# Minibinder variants against a Paeniglutamicibacter gangotriensis RNA binding protein

Target sequence: MHHDGGMAKSESFHIQIRDESIRLGQLLKLASFAEDGFHAKQMIEDGMVTVNGEVDTRRGAQIRNGDIVRVNGESVIVETA

Starting binder sequence: QEQAGSISEAIRVIKSSIEKVENAPNLSEIPNINLFIPADGDELGPIRIRMPRLRKKKKKKKGGGEEEEELRRMRRSLLNFLRRILRRLERQQ

Backbone model:
């Protein structure tokens, strides 16, 4: 799919975390998609966040190496050390 | 101050990174970005931002416009991200 780029991996940069996983809410704060934990919770519960193309409404969802998180048309790929 | 200039250092580094991304002539000139973001409680410490690999097996011939479009998209996405981080850091002061 060339024109709408719904799976535009080449547009995503990697953000490296220290641990093997990170909670989705923490990731949104780390990547500044959310300003604080409350904002992250709201975004997640409102269905604004996808993980590997699927909406995830669990703020405690474990995000691991290689996962792609997308919010508002912006995405990052999580990478472990 | 709260961390002996650590936030100020992070802001300075991210502003420099934004400038480099804005001025990169091609994708190979967009640097990997290493930030040290001071903790705001349970913050995770150092952040490394790495650019994706662009060399796909299908890219054996210069498409001209495709690489320029990719650069524009990547630049925009990365700048949006860096500017969000910058605004957050500035609010933490």
């Amino acid at each position: 799919m060339h024109h709408d780029g719904g799976m535009a991996k080449s547009e995503s940069f990697h953000i490296q975390i220290r641990d093997e996983s990170i909670r989705l809410g923490q990731l949104l704060k780390l990547a500044s998609f959310a300003e604080d934990g409350f904002h992250a919770k709201q975004m997640i519960e409102d269905g604004m966040v996808t993980v590997n193309g699927e909406v995830d409404t669990r703020r405690g969802a474990q995000i691991r190496n290689g996962d792609i998180v997308r919010v508002n048309g912006e995405s990052v790929i999580v990478e472990t050390a | 101050q709260e961390q002996a200039g650590s936030i100020s250092e992070a802001i300075r580094v991210i502003k420099s990174s934004i400038e480099k991304v804005e001025n990169a002539p091609n994708l190979s000139e967009i640097p990997n970005i290493n930030l040290f973001i001071p903790a705001d409680g349970d913050e995770l410490g150092p952040i490394r931002i790495r650019m994706p690999r662009l060399r796909k097996k299908k890219k054996k011939k210069k498409g001209g416009g495709e690489e320029e479009e990719e650069l524009r998209r990547m630049r925009r996405s990365l700048l949006n991200f860096l500017r969000r981080i910058l605004r957050r850091l500035e609010r933490q002061q």

All structures and binding effects described here are computed predictions, not laboratory measurements.

## E43S/P52R

The prediction is that E43S/P52R weakens binding. In the starting binder, which remains the working design, strand residue Glu43 has no steady target contact and loop residue Pro52 rests against target Ser12. The variant cannot be placed reliably, so its contacts are unknown.

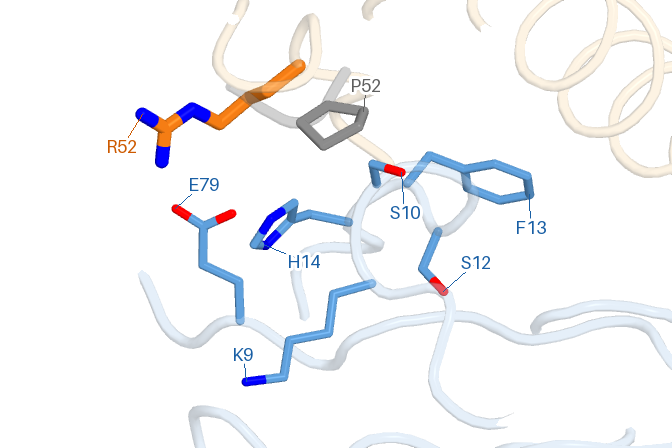
P52R near target Ser12 and Phe13, with the variant overlaid on the earlier pose (old side chain gray, new orange, target blue). Here and below, any dashes link polar atoms that lie close in one sampled model; the description keeps to bonds found in a majority of the models.

## R50S/R84K

With R50S/R84K installed, the binder is predicted to be inferior, and its pose is uncertain. The binder's strand residue Arg50 normally forms a salt bridge with target Glu79, while helical Arg84 bonds to target Glu74 and the Ser32 backbone. Serine loses the charge, and lysine lacks arginine's flat, hydrogen-bonding guanidinium group. Either could matter.

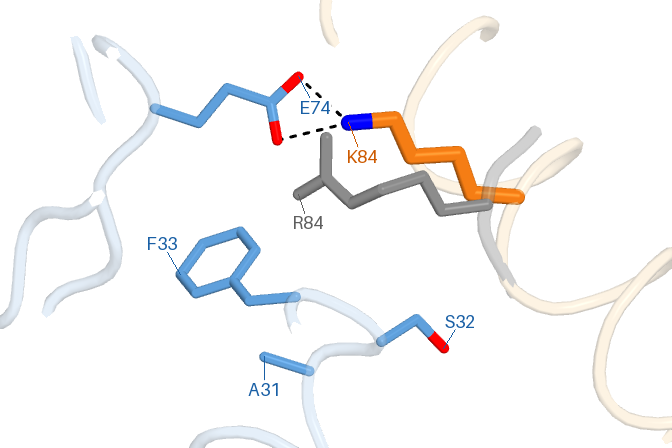
R84K with target Ala31, Ser32, Phe33 and Glu74.

## E43L/M74Q/R88S

Following E43L/M74Q/R88S, the modelled complex is less stable and has no dependable pose. On the binder helix, Met74, which lies against target Glu11, becomes polar. Serine is probably too short to reproduce Arg88's hydrogen bond to the target Lys29 backbone.

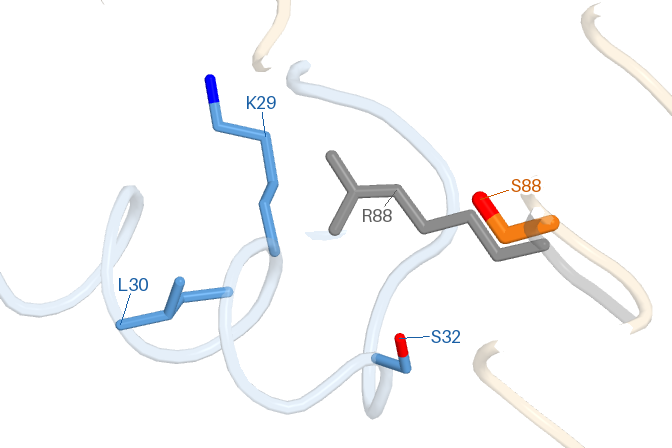
R88S with target Lys29, Leu30 and Ser32.

## E43K/R48W/R50L/R91N

E43K/R48W/R50L/R91N is expected to weaken binding greatly. Binder Arg48 and Arg50 pair through their backbones with target Gln16 and His14, and helical Arg91 forms a salt bridge with target Glu35. No trustworthy pose emerges, but removing positive partners for target Glu35 and Glu79 may contribute.

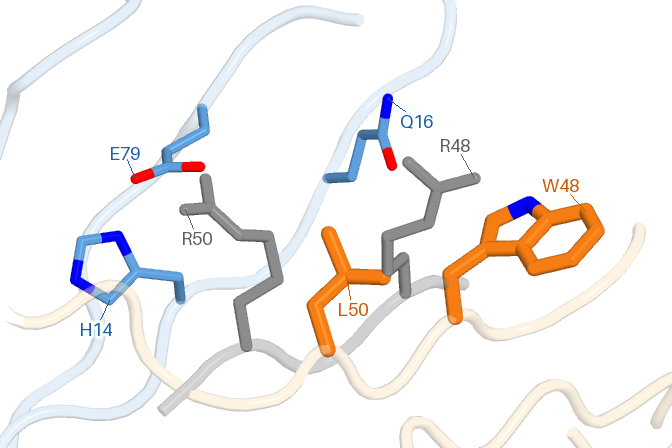
R50L and R48W with target His14, Gln16 and Glu79.

## I49Y/R50L/M74Y/R91Y

The forecast for I49Y/R50L/M74Y/R91Y is weaker binding, with the placement unresolved. Tyrosine may be too bulky where binder Ile49 meets target Phe13 and binder Met74 meets target Glu11. The variant also gives up the charges facing target Glu79 and Glu35.

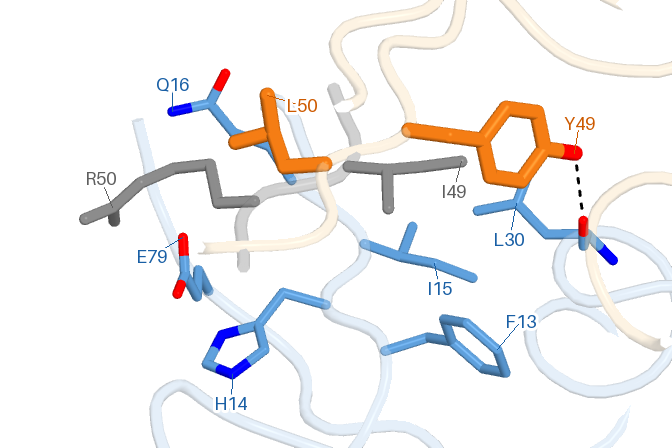
R50L and I49Y with target Phe13, His14, Ile15 and Glu79.

## E70L/R84I/R91Q

With E70L/R84I/R91Q in place, the predicted binder is far inferior and lacks a reliable pose. Leucine cannot make binder Glu70's side-chain hydrogen bond to target Ser10. Neutral isoleucine and glutamine cannot supply the salt bridges to target Glu74 and Glu35.

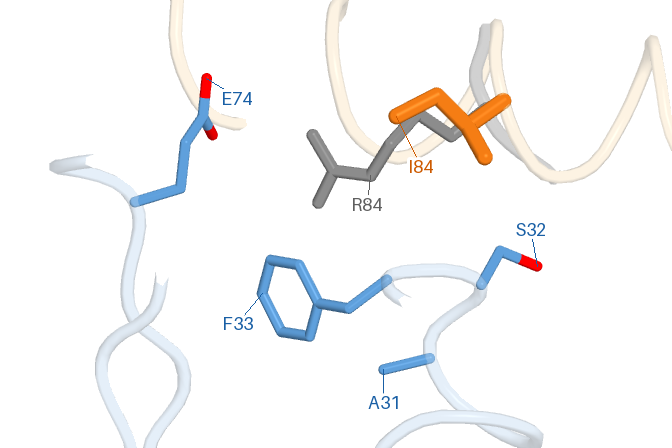
R84I near target Ser32, Phe33 and Glu74, with the variant overlaid on the earlier pose.

## D42N/R84K

After D42N/R84K, the computed complex is much less stable, although both changes are conservative. The binder's loop residue Asp42 ordinarily hydrogen-bonds to target Gln26, and the new arrangement is uncertain. R84K now appears in two losing variants, suggesting that charge alone may not suffice there.

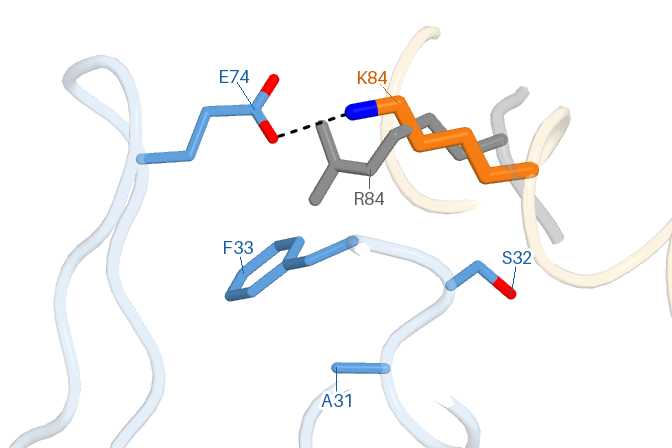
R84K beside target Ala31, Ser32, Phe33 and Glu74.

## G45Q/G65E/E70A

G45Q/G65E/E70A is expected to improve binding and becomes the working design. Binder Gly45 had no steady contact, whereas Gln45 lies against target Leu30. Binder Ile37 also gains contact with that leucine as Leu44 loses it, and binder Ile49 reaches target Ile15.

Binder Ala70 only grazes target Glu11, so the old bond to target Ser10 seems dispensable. Position 65 has no steady contact before or after, though glutamate generally suits a helix better than glycine. No single change can take the credit.

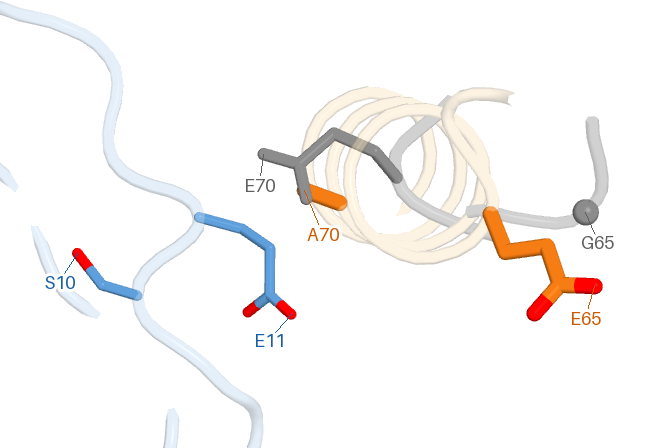
E70A and G65E with target Ser10 and Glu11.

## M74L

The prediction is that M74L strengthens binding, and it is carried forward. Methionine touched only target Glu11, while leucine also reaches target Ser12 and Phe13. A compact, branched hydrophobe appears to fit here, consistent with the losses in variants carrying polar glutamine or bulky tyrosine.

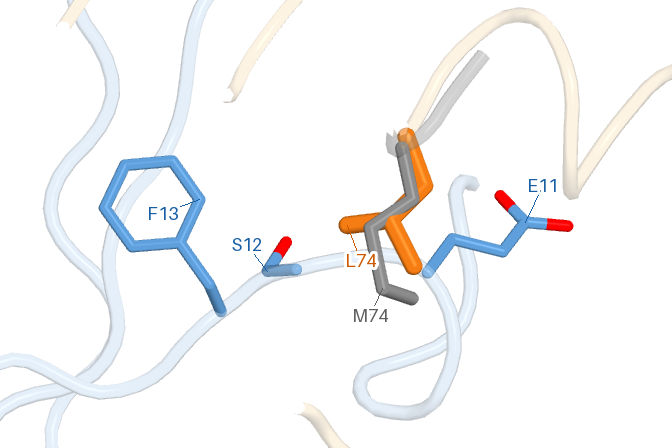
M74L with target Glu11, Ser12 and Phe13.

## R48L/P52R/L74Y/R84M

With R48L/P52R/L74Y/R84M installed, the binder is predicted to be far inferior, with no credible pose. Larger residues replace binder Pro52 and Leu74, both seated against target Ser12 and Phe13. Binder Arg48, which packs against target Gln16, becomes nonpolar, and methionine cannot donate Arg84's hydrogen bonds to the target Ala31 and Ser32 backbone.

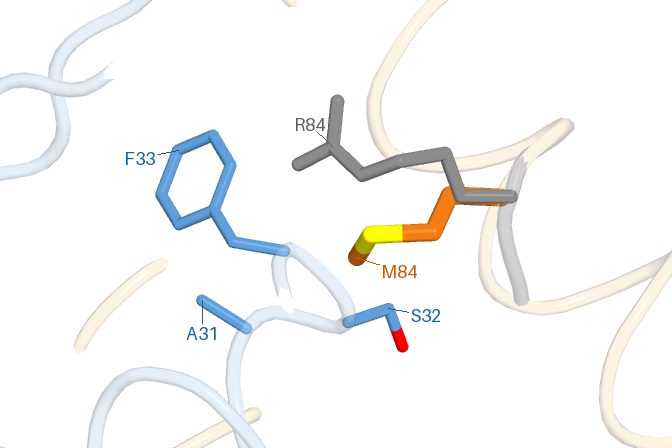
R84M near target Ala31, Ser32 and Phe33, with the variant overlaid on the earlier pose.

## I85V

Following I85V, the modelled complex is more stable, so valine joins the working design. Both the old and new side chains at this helix position merely brush target Ser32. The contacts do not explain the gain.

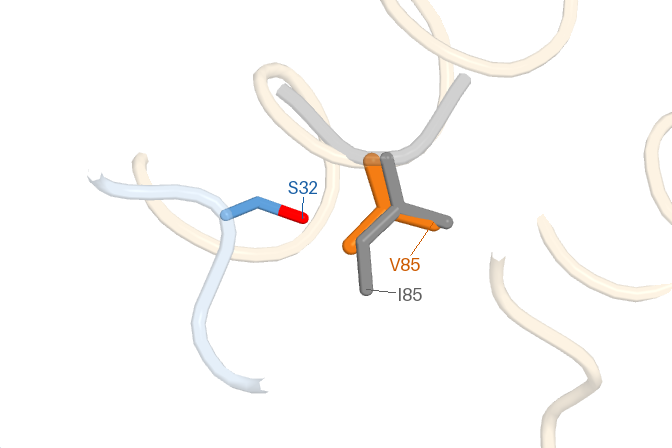
I85V with target Ser32.

## R50Y/P52S/V85Y/R91N

R50Y/P52S/V85Y/R91N is expected to weaken binding greatly. New hydrogen bonds do form: binder Tyr50 to target Glu79, binder Ser52 to target Ser12 and His14, and binder Tyr85 to the target Leu30 backbone.

However, the salt bridges to target Glu79 and Glu35 vanish. Binder Ile49 also loses target Ile15, binder Ser77 loses target Glu74, and binder Arg84 loses its bond to target Ala31. The new bonds apparently fail to compensate.

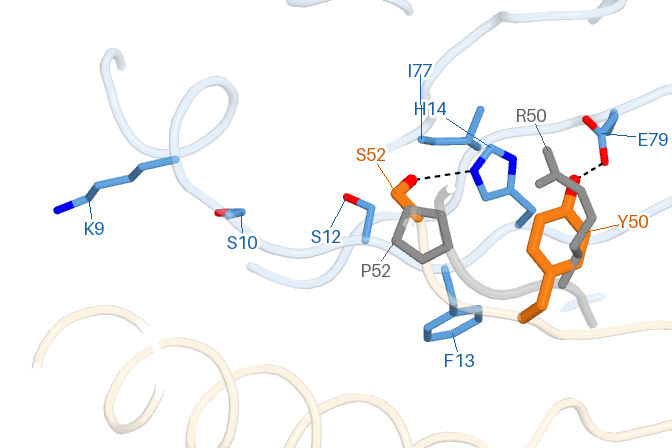
R50Y and P52S with target Ser12, Phe13, His14 and Glu79.

## R50T/A70Q/N80L/R84V

The forecast for R50T/A70Q/N80L/R84V is weaker binding. Binder Thr50 keeps the strand pairing but trades the salt bridge to target Glu79 for a hydrogen bond. Binder Gln70 sits against target Glu11 as alanine did, and binder Leu80 touches target Glu74 without asparagine's hydrogen bond.

Binder Val84 scarcely reaches target Ser32, and binder Arg88 loses its contacts with target Lys29 and Ser32. The helix's reduced polar anchoring plausibly contributes to the loss.

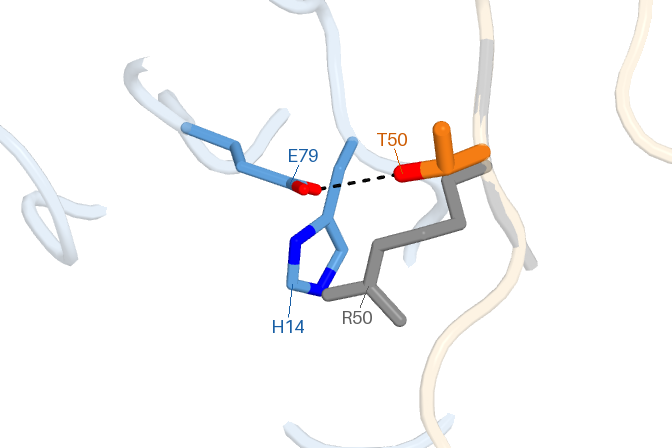
R50T with target His14 and Glu79.

## L78V/E90R

With L78V/E90R in place, the predicted binder is superior and becomes the working design. Binder Val78 keeps leucine's contact with target Phe13, and position 90 still has no steady contact. Binder Arg88 now lies against target Glu35. A more positive helix might suit this acidic residue, but the changes are not tested separately.

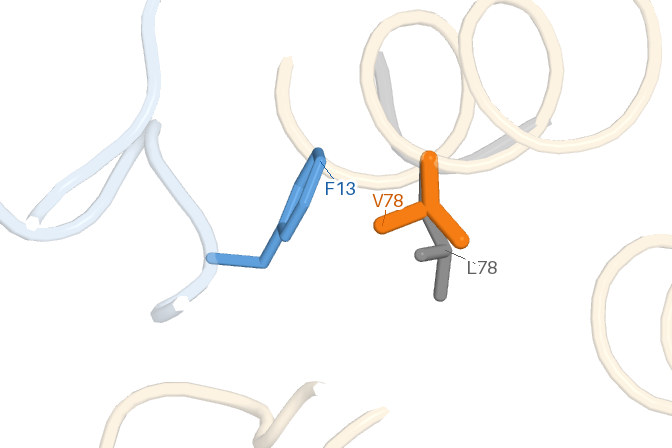
L78V with target Phe13.

## S28A/I37V/A39M/D40N

After S28A/I37V/A39M/D40N, the computed complex is more stable, and all four changes are kept. On the binder's first strand, Val37 retains contact with target Leu30, while Met39 reaches target Lys29 and Leu30, which alanine did not. Binder Asn40 hydrogen-bonds to that lysine, which aspartate only skimmed. Binder loop position 28 still makes no steady contact. Fuller coverage of this patch is a plausible explanation.

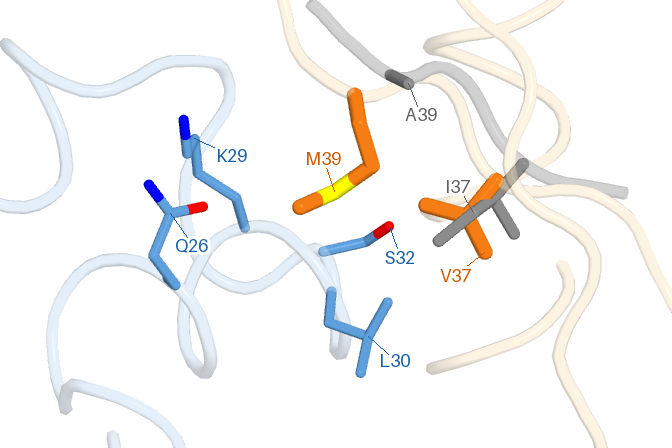
I37V and A39M with target Gln26, Lys29, Leu30 and Ser32.

## K56P

K56P is expected to leave binding about as is, and is not kept. Neither residue at this binder loop position contacts the target steadily. Elsewhere, binder Arg50 gains a hydrogen bond to target His14, and binder Leu74 loses contact with target Glu11.

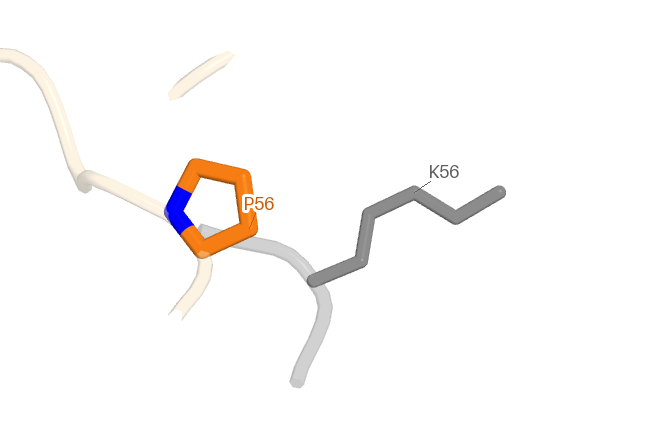
K56P with the old binder overlaid on the new pose and no target residue close enough to draw.

## G5A

The prediction is that G5A leaves binding essentially unchanged, so the working design stays. This loop position near the binder's N-terminus has no steady target contact with either residue. Binder Leu74 again loses target Glu11, with little apparent cost.

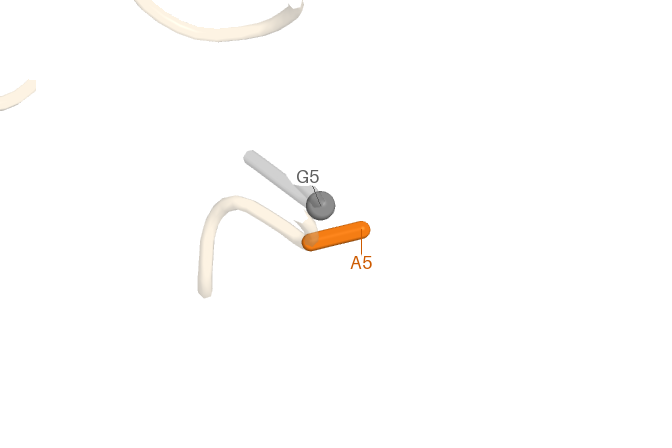
G5A, with no target residue close enough to draw.

## Final design

The best design combines G45Q/G65E/E70A, M74L, I85V, L78V/E90R and S28A/I37V/A39M/D40N. It is predicted to bind far better than the starting binder, with a confidently modelled interface.

Final binder sequence: QEQAGSISEAIRVIKSSIEKVENAPNLAEIPNINLFVPMNGDELQPIRIRMPRLRKKKKKKKGGEEEEEALRRLRRSVLNFLRRVLRRLRRQQ

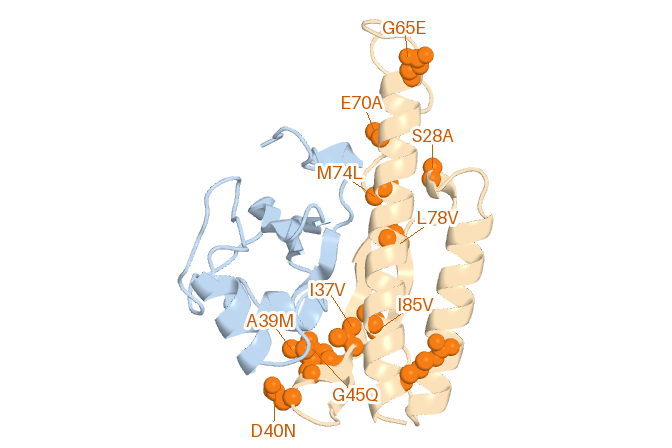
The final complex, with the target pale blue, the binder pale orange and side chains that differ from the start as orange spheres.

## What the target wants from a binder

The predictions favor a binder strand whose residues 48 and 50 pair with the backbone of target Gln16 and His14, backed by hydrophobic packing. Binder Ile49, Leu74, Val78 and Phe81 cover target Phe13, with binder Pro52 against neighboring target Ser12. Binder Ile47 and Ile49 meet target Ile15, and binder Val37, Met39 and Ile47 meet target Leu30.

Around this core, they favor arginines: binder Arg50, Arg73 and Arg91 for target Glu79, Glu11 and Glu35, respectively, and binder Arg84 and Arg88 for the target backbone around Ser32. Binder Ser77 and Asn80 hydrogen-bond to target Glu74, and binder Asn40 to target Lys29.

The predictions argue against replacing binder Arg48, Arg50, Pro52, Arg84, Arg88 or Arg91, and against tyrosine at binder positions 49, 74 or 85. These cautions all come from combined changes, so the individual costs remain uncertain.